Side-chain swaps in an antibody Fv against D-aminoacyl-tRNA deacylase

Target, D-aminoacyl-tRNA deacylase from Gammaproteobacteria: MIGLIQRVTSASVKVDEAVVGEIAQGLLVLVGIEKTDIWQNAEKLAQKILNYRVFSDKDDRMNLNVTQVGGEILLVSQFTLTANTSKGNRPGFDPAMPPVVAKDFFHRFCVYMAERYPNKIQVGQFGANMQVSLVNDGPVTFWLQC

Starting Fv, with heavy and light chains each numbered sequentially: VH: EVQLQQSGPELVKPGASVKMSCKASGYTLTSGTAHWVKQKPGQGLEWIGYISRAIRETKYNEKFKGKATLTSDKSSSTAYMELSSLTSEDSAVYYCARDEDFEYWGQGTLVTVSA VL: DIVMTQSPATLSVTPGDRVSLSCRASQSVGDGDHWYRQKSHESPRLLIKYASTLLSGIPSRFSGSGSGSDFTLSINSVEPEDVGVYYCQNSMPYNGTFGSGTKLEIK

Here is the predicted structure of the unmutated complex.
């Protein structure tokens, strides 16, 4: 299970010109779910997102996680993260969990995150044509795979 | 400690509606996800659906679409289920369970549909 | 829809026996199998989540195993307090489907 995290000063998701999720300081997380993922993978990824030290302390060292700075998290489904890009110029998405199953898996993951970091979780709209806006703060971007 | 308190038993006539509640007490349930489960006397468990404010979604078992309506109170950690057009087949105990893992269960609400 | 098939329907045992309860899903559910015990006149109680994770406060004689479509709840040494109906459930990624139950009785 893949979480591409970006440190942001702000991020938002629009669907049909309406904002469906919006955060200030925090993490934009693009989530990829693979055919072979089981719930244990989701729990590990959630813990890694909450604990990954990507925010600066008073000495400008990345020693703080998102919860320590009171940051928000915007979760957006992104099946294209599952692509094997090592061969050719046509992306293949065979590793991606099928959409119907992936939707339930993603929503369950979002609920899991919301329980463990209350009032700080925003969510995109699974399967929609989403316009994702962000200001990457740094930039700082990590590919988390669990 | 999390505790789920459900509303008391209901004795209702066929064709009526009933609305029951499930109030969470404790400081750890803030996601707003509640599942509802039906159990007829001497029978197994049947999932009705869930409501989650965290993901802005309500989902129903297809069998209960049009029968059950799930709502929640944003401010009080209370979930509600309304059953409409009641028949004798709706006589059961109805449980709420929180959160995504069904870790916490209410005591159940007995609904008896009697002419 | 996913069907969760439990066997046996009833299991009569002597205290101290080791027992295994079976649950089969009609298609793969990964590790998305939960196990519950319901004692007479009580709410169901979650024993095991995600096939093998034992809940806090559940005796260590209980264990779960399996993945994909075949799951097992084991009780290492049955005690009289273990009497009840045991349900498996598909909880991830598919919501809410319960098996028909296995009634555990003491001879």

All structures and changes in binding described here were predicted by computer, and none was measured experimentally.

1. The first swap was light G32F, at a CDR-L1 glycine with no stable target contact. Predicted binding was essentially unchanged, and the starting design remained the incumbent. The new ring lay against target W39, F105 and R108, while light M92 lost its contact with W39, so gain and loss may have offset each other.

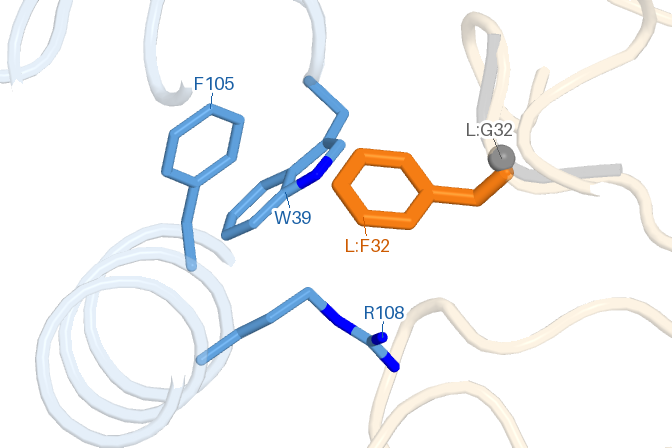
Light G32F beside target W39, F105 and R108, with the old side chain in gray, the new one in orange and target residues in blue. Here and below, any dashes link polar atoms that lie close in one sampled model; only those that persist from model to model count as bonds in the text.

2. In light D31I + Y94F, the original aspartate had rested against target I38 and W39 and hydrogen-bonded to the backbone of W39 and Q40, while the tyrosine had only grazed target D104. Predicted binding was greatly reduced. The variant could not be placed reliably on the target. Isoleucine cannot make the aspartate's hydrogen bonds, a plausible cause, although this round did not separate the swaps.

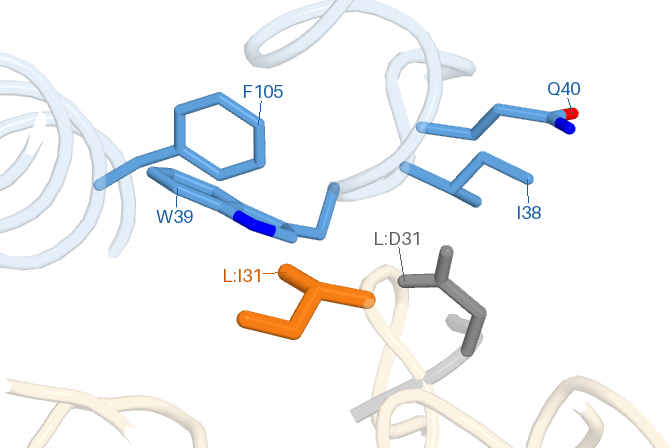
Light D31I, laid onto the earlier design's pose, with target I38, W39, Q40 and F105.

3. Heavy I55E replaced a CDR-H2 isoleucine that sat against target H107 and V111. The variant scored far below the incumbent, and no dependable pose emerged. Burying a carboxylate against this largely nonpolar stretch of helix probably cost too much in lost hydration.

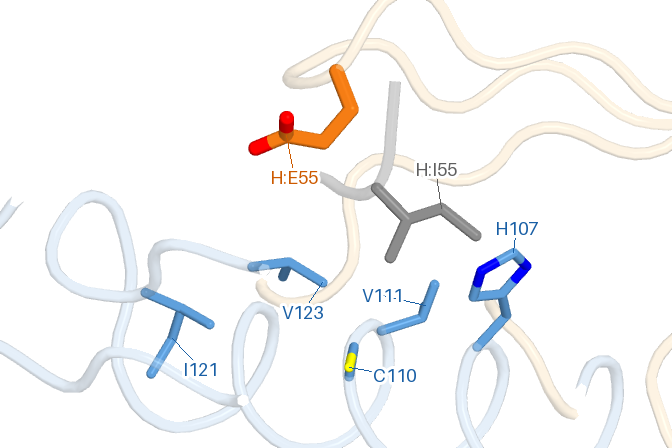
Heavy I55E, superimposed on the earlier design's pose, with target H107, C110, V111, I121 and V123.

4. Heavy I55M + light L55E + light N95S changed that same neighbor of target H107 and V111, along with two residues that made no lasting contact. The combination was predicted to be severely damaging. Its placement was too uncertain to reveal contacts, so the longer methionine could not be blamed ahead of either light-chain swap.

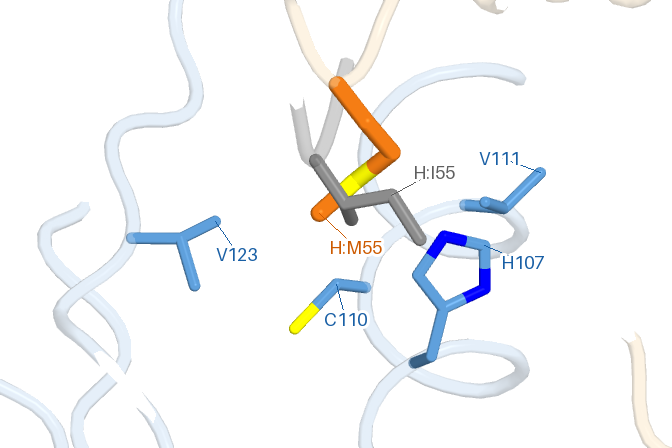
Heavy I55M with target H107, C110, V111 and V123.

5. Light Y50M removed a CDR-L2 tyrosine that leaned on target W39 and hydrogen-bonded to W39 and R108. The swap was predicted to be harmless but brought no gain, so the tyrosine stayed. Methionine still touched W39 without forming the hydrogen bonds, suggesting that nonpolar contact was enough here.

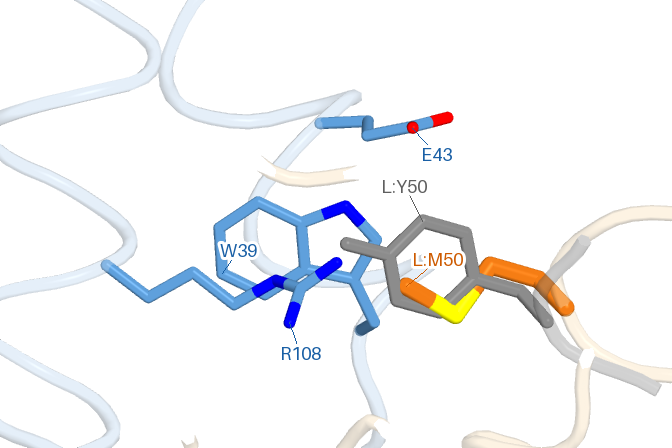
Light Y50M near target W39, E43 and R108.

6. Heavy D101W + light M92W replaced a CDR-H3 aspartate with no regular partner and a CDR-L3 methionine lying against target W39, F105 and R108. The modelled interface deteriorated. Heavy W101 reached target Y112, and light W92 met D104, F105 and R108 but not W39. One of the bulky rings may have fitted poorly, though the contacts did not clearly explain the decline.

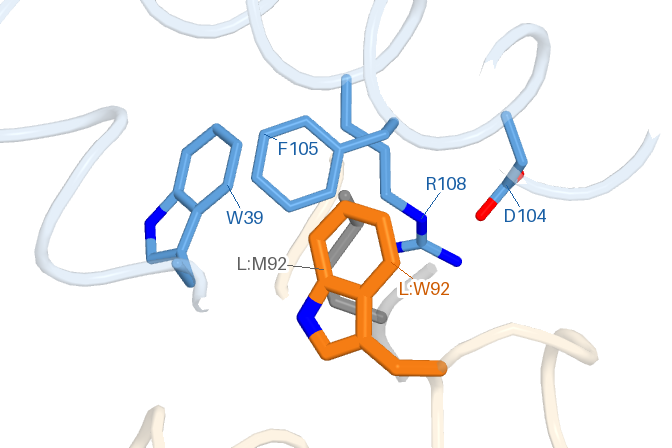
Light M92W among target W39, D104, F105 and R108.

7. This round combined heavy I55V + heavy R56Q + light Y94G. The isoleucine had touched target H107 and V111, the arginine had hydrogen-bonded to the backbone of target V20 and V123, and the tyrosine had brushed D104. The set was predicted to be tolerated, without displacing the incumbent. Valine, also branched and nonpolar, preserved the isoleucine's contacts, while glutamine found no steady partner and glycine still skimmed D104. Light M92 left target W39 and F105 as light P93 gained W39 and R108, perhaps in compensation.

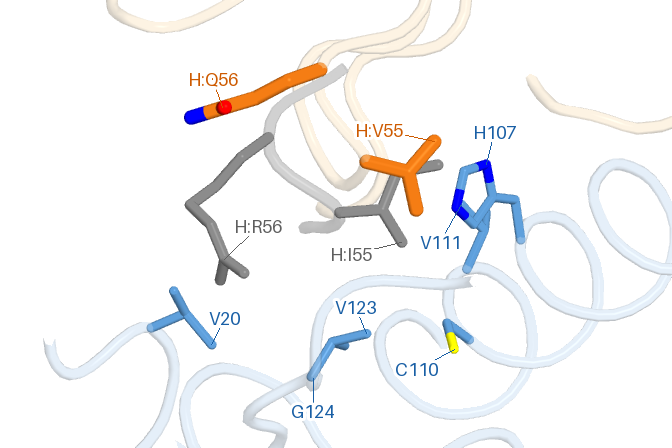
Heavy I55V + R56Q with target V20, H107, V111 and V123.

8. Light M92L changed only the methionine that contacted target W39, F105 and R108. It scored about level with the incumbent and was not kept. Leucine held on to F105 and R108, which suggested that the reach to W39 was dispensable.

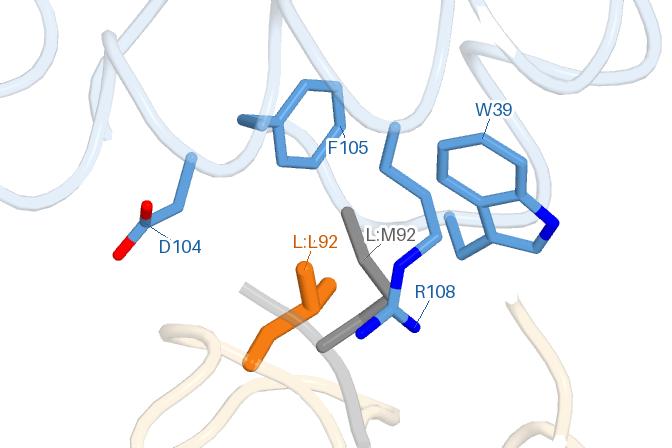
Light M92L beside target W39, D104, F105 and R108.

9. Light D31L exchanged the aspartate that lay on target I38 and W39 and bonded to the backbone of W39 and Q40. The modelled interface deteriorated sharply, leaving no trustworthy pose. Leucine resembles aspartate in shape but has no polar side-chain atoms, so this single swap strengthened the case that the position needed hydrogen bonding.

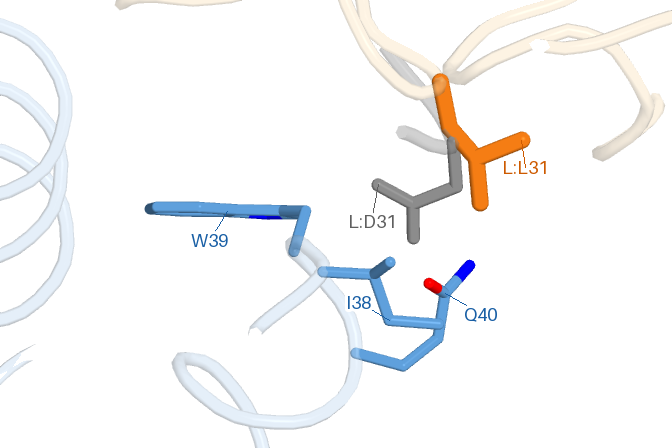
Light D31L with target I38, W39 and Q40.

10. Heavy R56T shortened the CDR-H2 residue that hydrogen-bonded to the backbone of target V20 and V123. Predicted binding was reduced. Threonine made no consistent contact, and heavy D101 came near the similarly charged target E43. The lost bonds may have contributed, but cannot be the whole explanation, since glutamine also lost them in the tolerated combination of round 7.

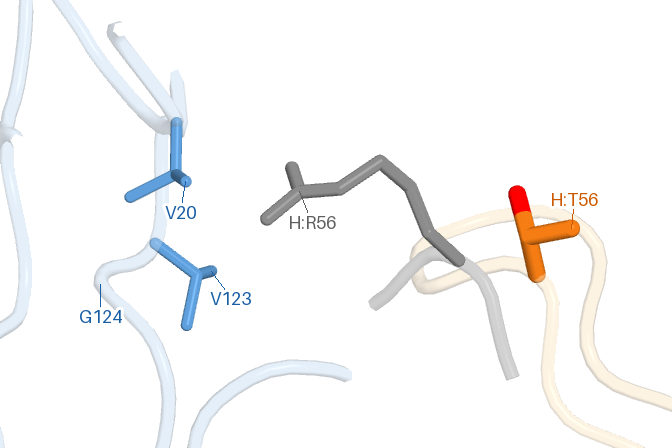
Heavy R56T near target V20, V123 and G124.

11. Heavy A54L enlarged a CDR-H2 alanine that only just reached target A114 and V123. Predicted binding was improved, and the variant became the incumbent. Leucine nestled among target C110, V111 and A114 on the helix and I121 and V123 on the strand. Heavy R56 added a bond to the backbone of target G124, while heavy I55 lost V111. The larger side chain probably filled a hydrophobic hollow that alanine had left open.

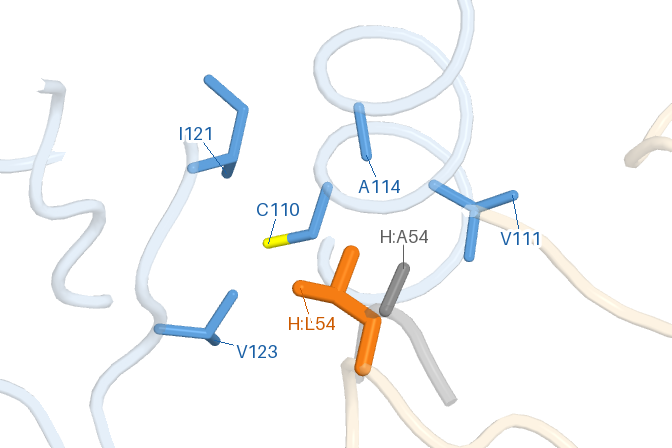
Heavy A54L with target C110, V111, A114, I121 and V123.

12. Heavy Y27I + heavy S52L + light P93L replaced a tyrosine hydrogen-bonded to target E115, a serine in faint contact with V111 and a proline resting on V101. Together they were predicted to be harmful. The Fv shifted, bringing light L93 against target H107, while neither new heavy residue engaged steadily. Heavy E57 lost its hydrogen bond to H107, and heavy K59 its salt bridge to target D104. These losses may explain the decline, but could not be traced to one swap.

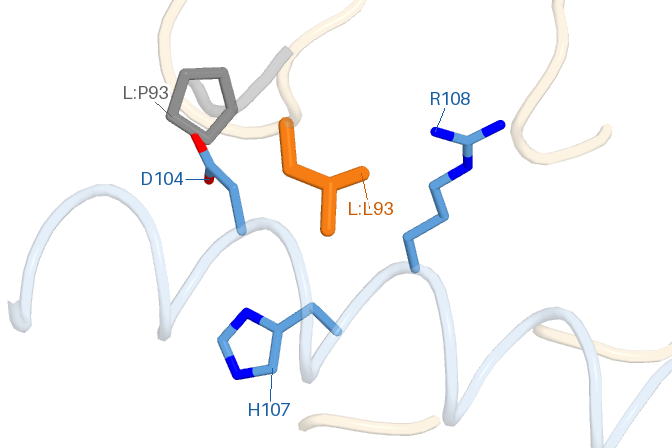
Light P93L with target D104, H107 and R108, the old binder laid onto the new pose.

13. Next came heavy S31N + heavy I55V + light M92L. In the incumbent, the serine lightly touched target V111, A114 and E115, the isoleucine met H107, and the methionine met W39, F105 and R108. The variant scored above the incumbent and replaced it. Asparagine added a glancing contact with target N119, valine retained H107, and leucine merely brushed F105 and R108. Heavy E100 regained the salt bridge to R108 seen at the start. These modest changes did not reveal which swap mattered.

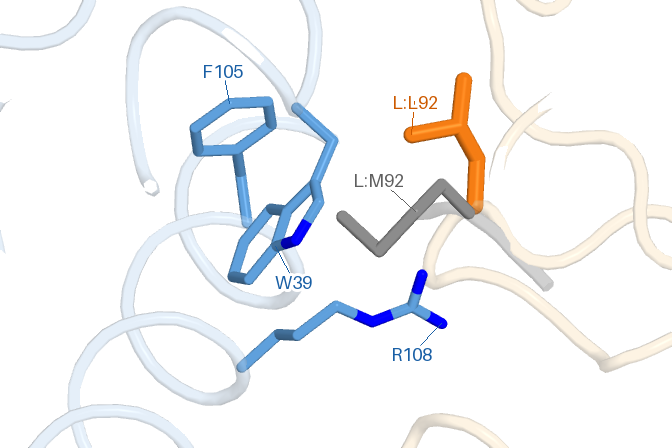
Light M92L near target W39, F105 and R108.

14. Heavy E100Y + light G32F replaced the CDR-H3 glutamate, which touched target V111 and was salt-bridged to R108, and the glycine that still lacked a partner. The pair was predicted to be advantageous and was carried forward. Tyrosine lay along target H107, R108 and V111, and phenylalanine covered I38, W39, F105 and R108. Light Y94 engaged target D104 as heavy K59 lost its salt bridge there. Rings flanking R108 plausibly buried enough surface to outweigh the lost charge pairs. Since G32F alone had been neutral in round 1, any benefit from it apparently depended on its surroundings.

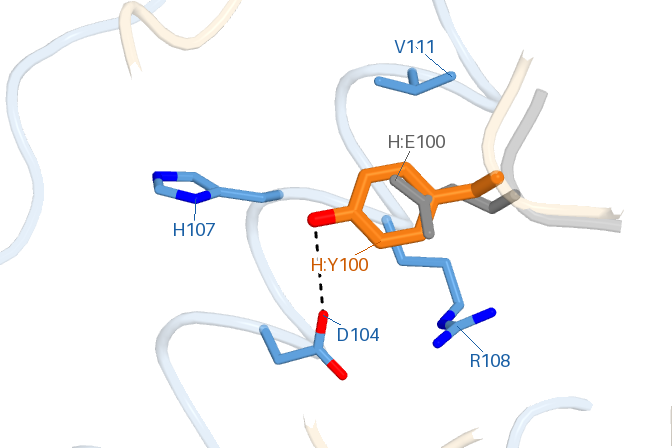
Heavy E100Y with target D104, H107, R108 and V111.

15. In heavy T33D + light G30S + light Y94L, the threonine had grazed target V111 and the glycine I38, while the tyrosine had contacted D104 and bonded to it through its own backbone. The variant scored below the incumbent. Leucine preserved the D104 interactions and the other new residues stayed marginal, but light D31 lost its packing against target W39 and its bond to the Q40 backbone. That disturbance, or the new charge beside nonpolar V111, may have been responsible.

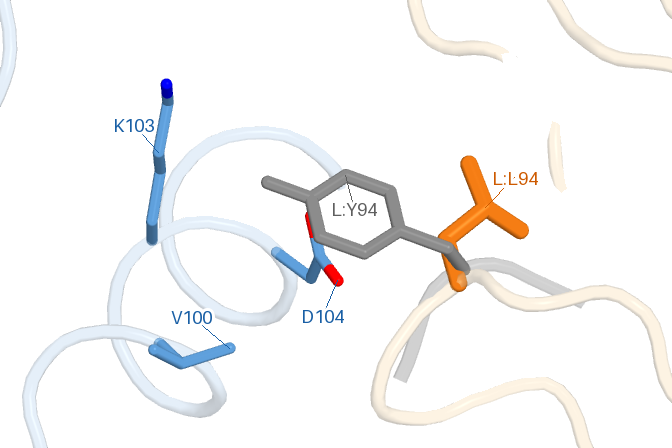
Light Y94L beside target V100, K103 and D104.

16. Light F32L + S91T altered the ring that covered target I38, W39, F105 and R108, and a serine whose backbone bonded to R108. The pair was predicted to be damaging. Leucine reached only W39, threonine still hydrogen-bonded to R108, and light Y94 lost its backbone bond to target D104. Reduced coverage at light position 32 seemed the likeliest cause, although neither swap was tested alone.

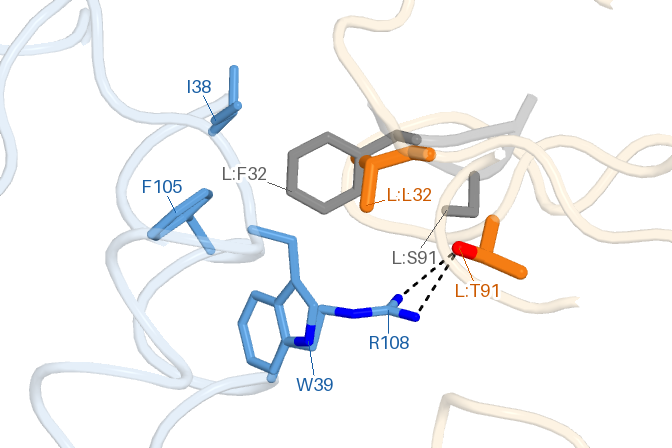
Light F32L + S91T with target I38, W39, F105 and R108.

17. Light D31N put an amide in place of the carboxylate on the residue that touched target I38 and W39 and bonded to the backbone of W39 and Q40. Predicted binding was about unchanged, and the incumbent stood. Asparagine stayed against I38 and hydrogen-bonded to Q40. Set beside rounds 2 and 9, this suggested that polarity mattered here more than negative charge.

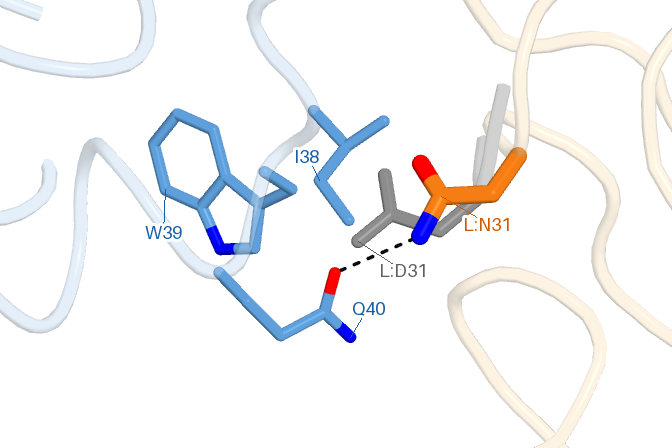
Light D31N near target I38, W39 and Q40.

The best design was the incumbent from round 14, which carried heavy S31N + A54L + I55V + E100Y and light G32F + M92L. Its modelled interface was confidently placed, and its predicted binding was greatly improved over the start.

Final sequence: VH: EVQLQQSGPELVKPGASVKMSCKASGYTLTNGTAHWVKQKPGQGLEWIGYISRLVRETKYNEKFKGKATLTSDKSSSTAYMELSSLTSEDSAVYYCARDYDFEYWGQGTLVTVSA VL: DIVMTQSPATLSVTPGDRVSLSCRASQSVGDFDHWYRQKSHESPRLLIKYASTLLSGIPSRFSGSGSGSDFTLSINSVEPEDVGVYYCQNSLPYNGTFGSGTKLEIK

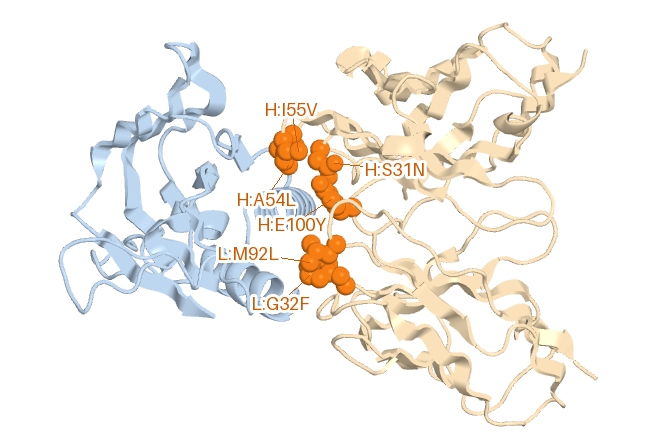
The whole final complex, with the target in pale blue, the binder in pale orange and side chains that differ from the start as orange spheres.

Against this target, the predictions favored nonpolar coverage of the helix around H107, R108 and V111, bordered by hydrogen bonds. The clearest single gain came from leucine at heavy 54, between that helix and the neighboring strand. Heavy 55 suited a branched nonpolar residue, isoleucine or valine, against target H107. Aromatic rings at heavy 100 and light 32 were favored as a pair around target R108. Light 31 called for a small polar side chain, aspartate or asparagine, beside target I38 to Q40, and at heavy 56 an arginine reaching the target backbone was preferred to threonine. Light 50 accepted tyrosine or methionine, and light 92 methionine or leucine.

The predictions argued most strongly against an aliphatic residue at light 31 or glutamate at heavy 55. With less certainty, because the swaps came in groups, they also discouraged tryptophans at heavy 101 and light 92, an acid at heavy 33, replacing light P93, and trading the ring at light 32 for leucine.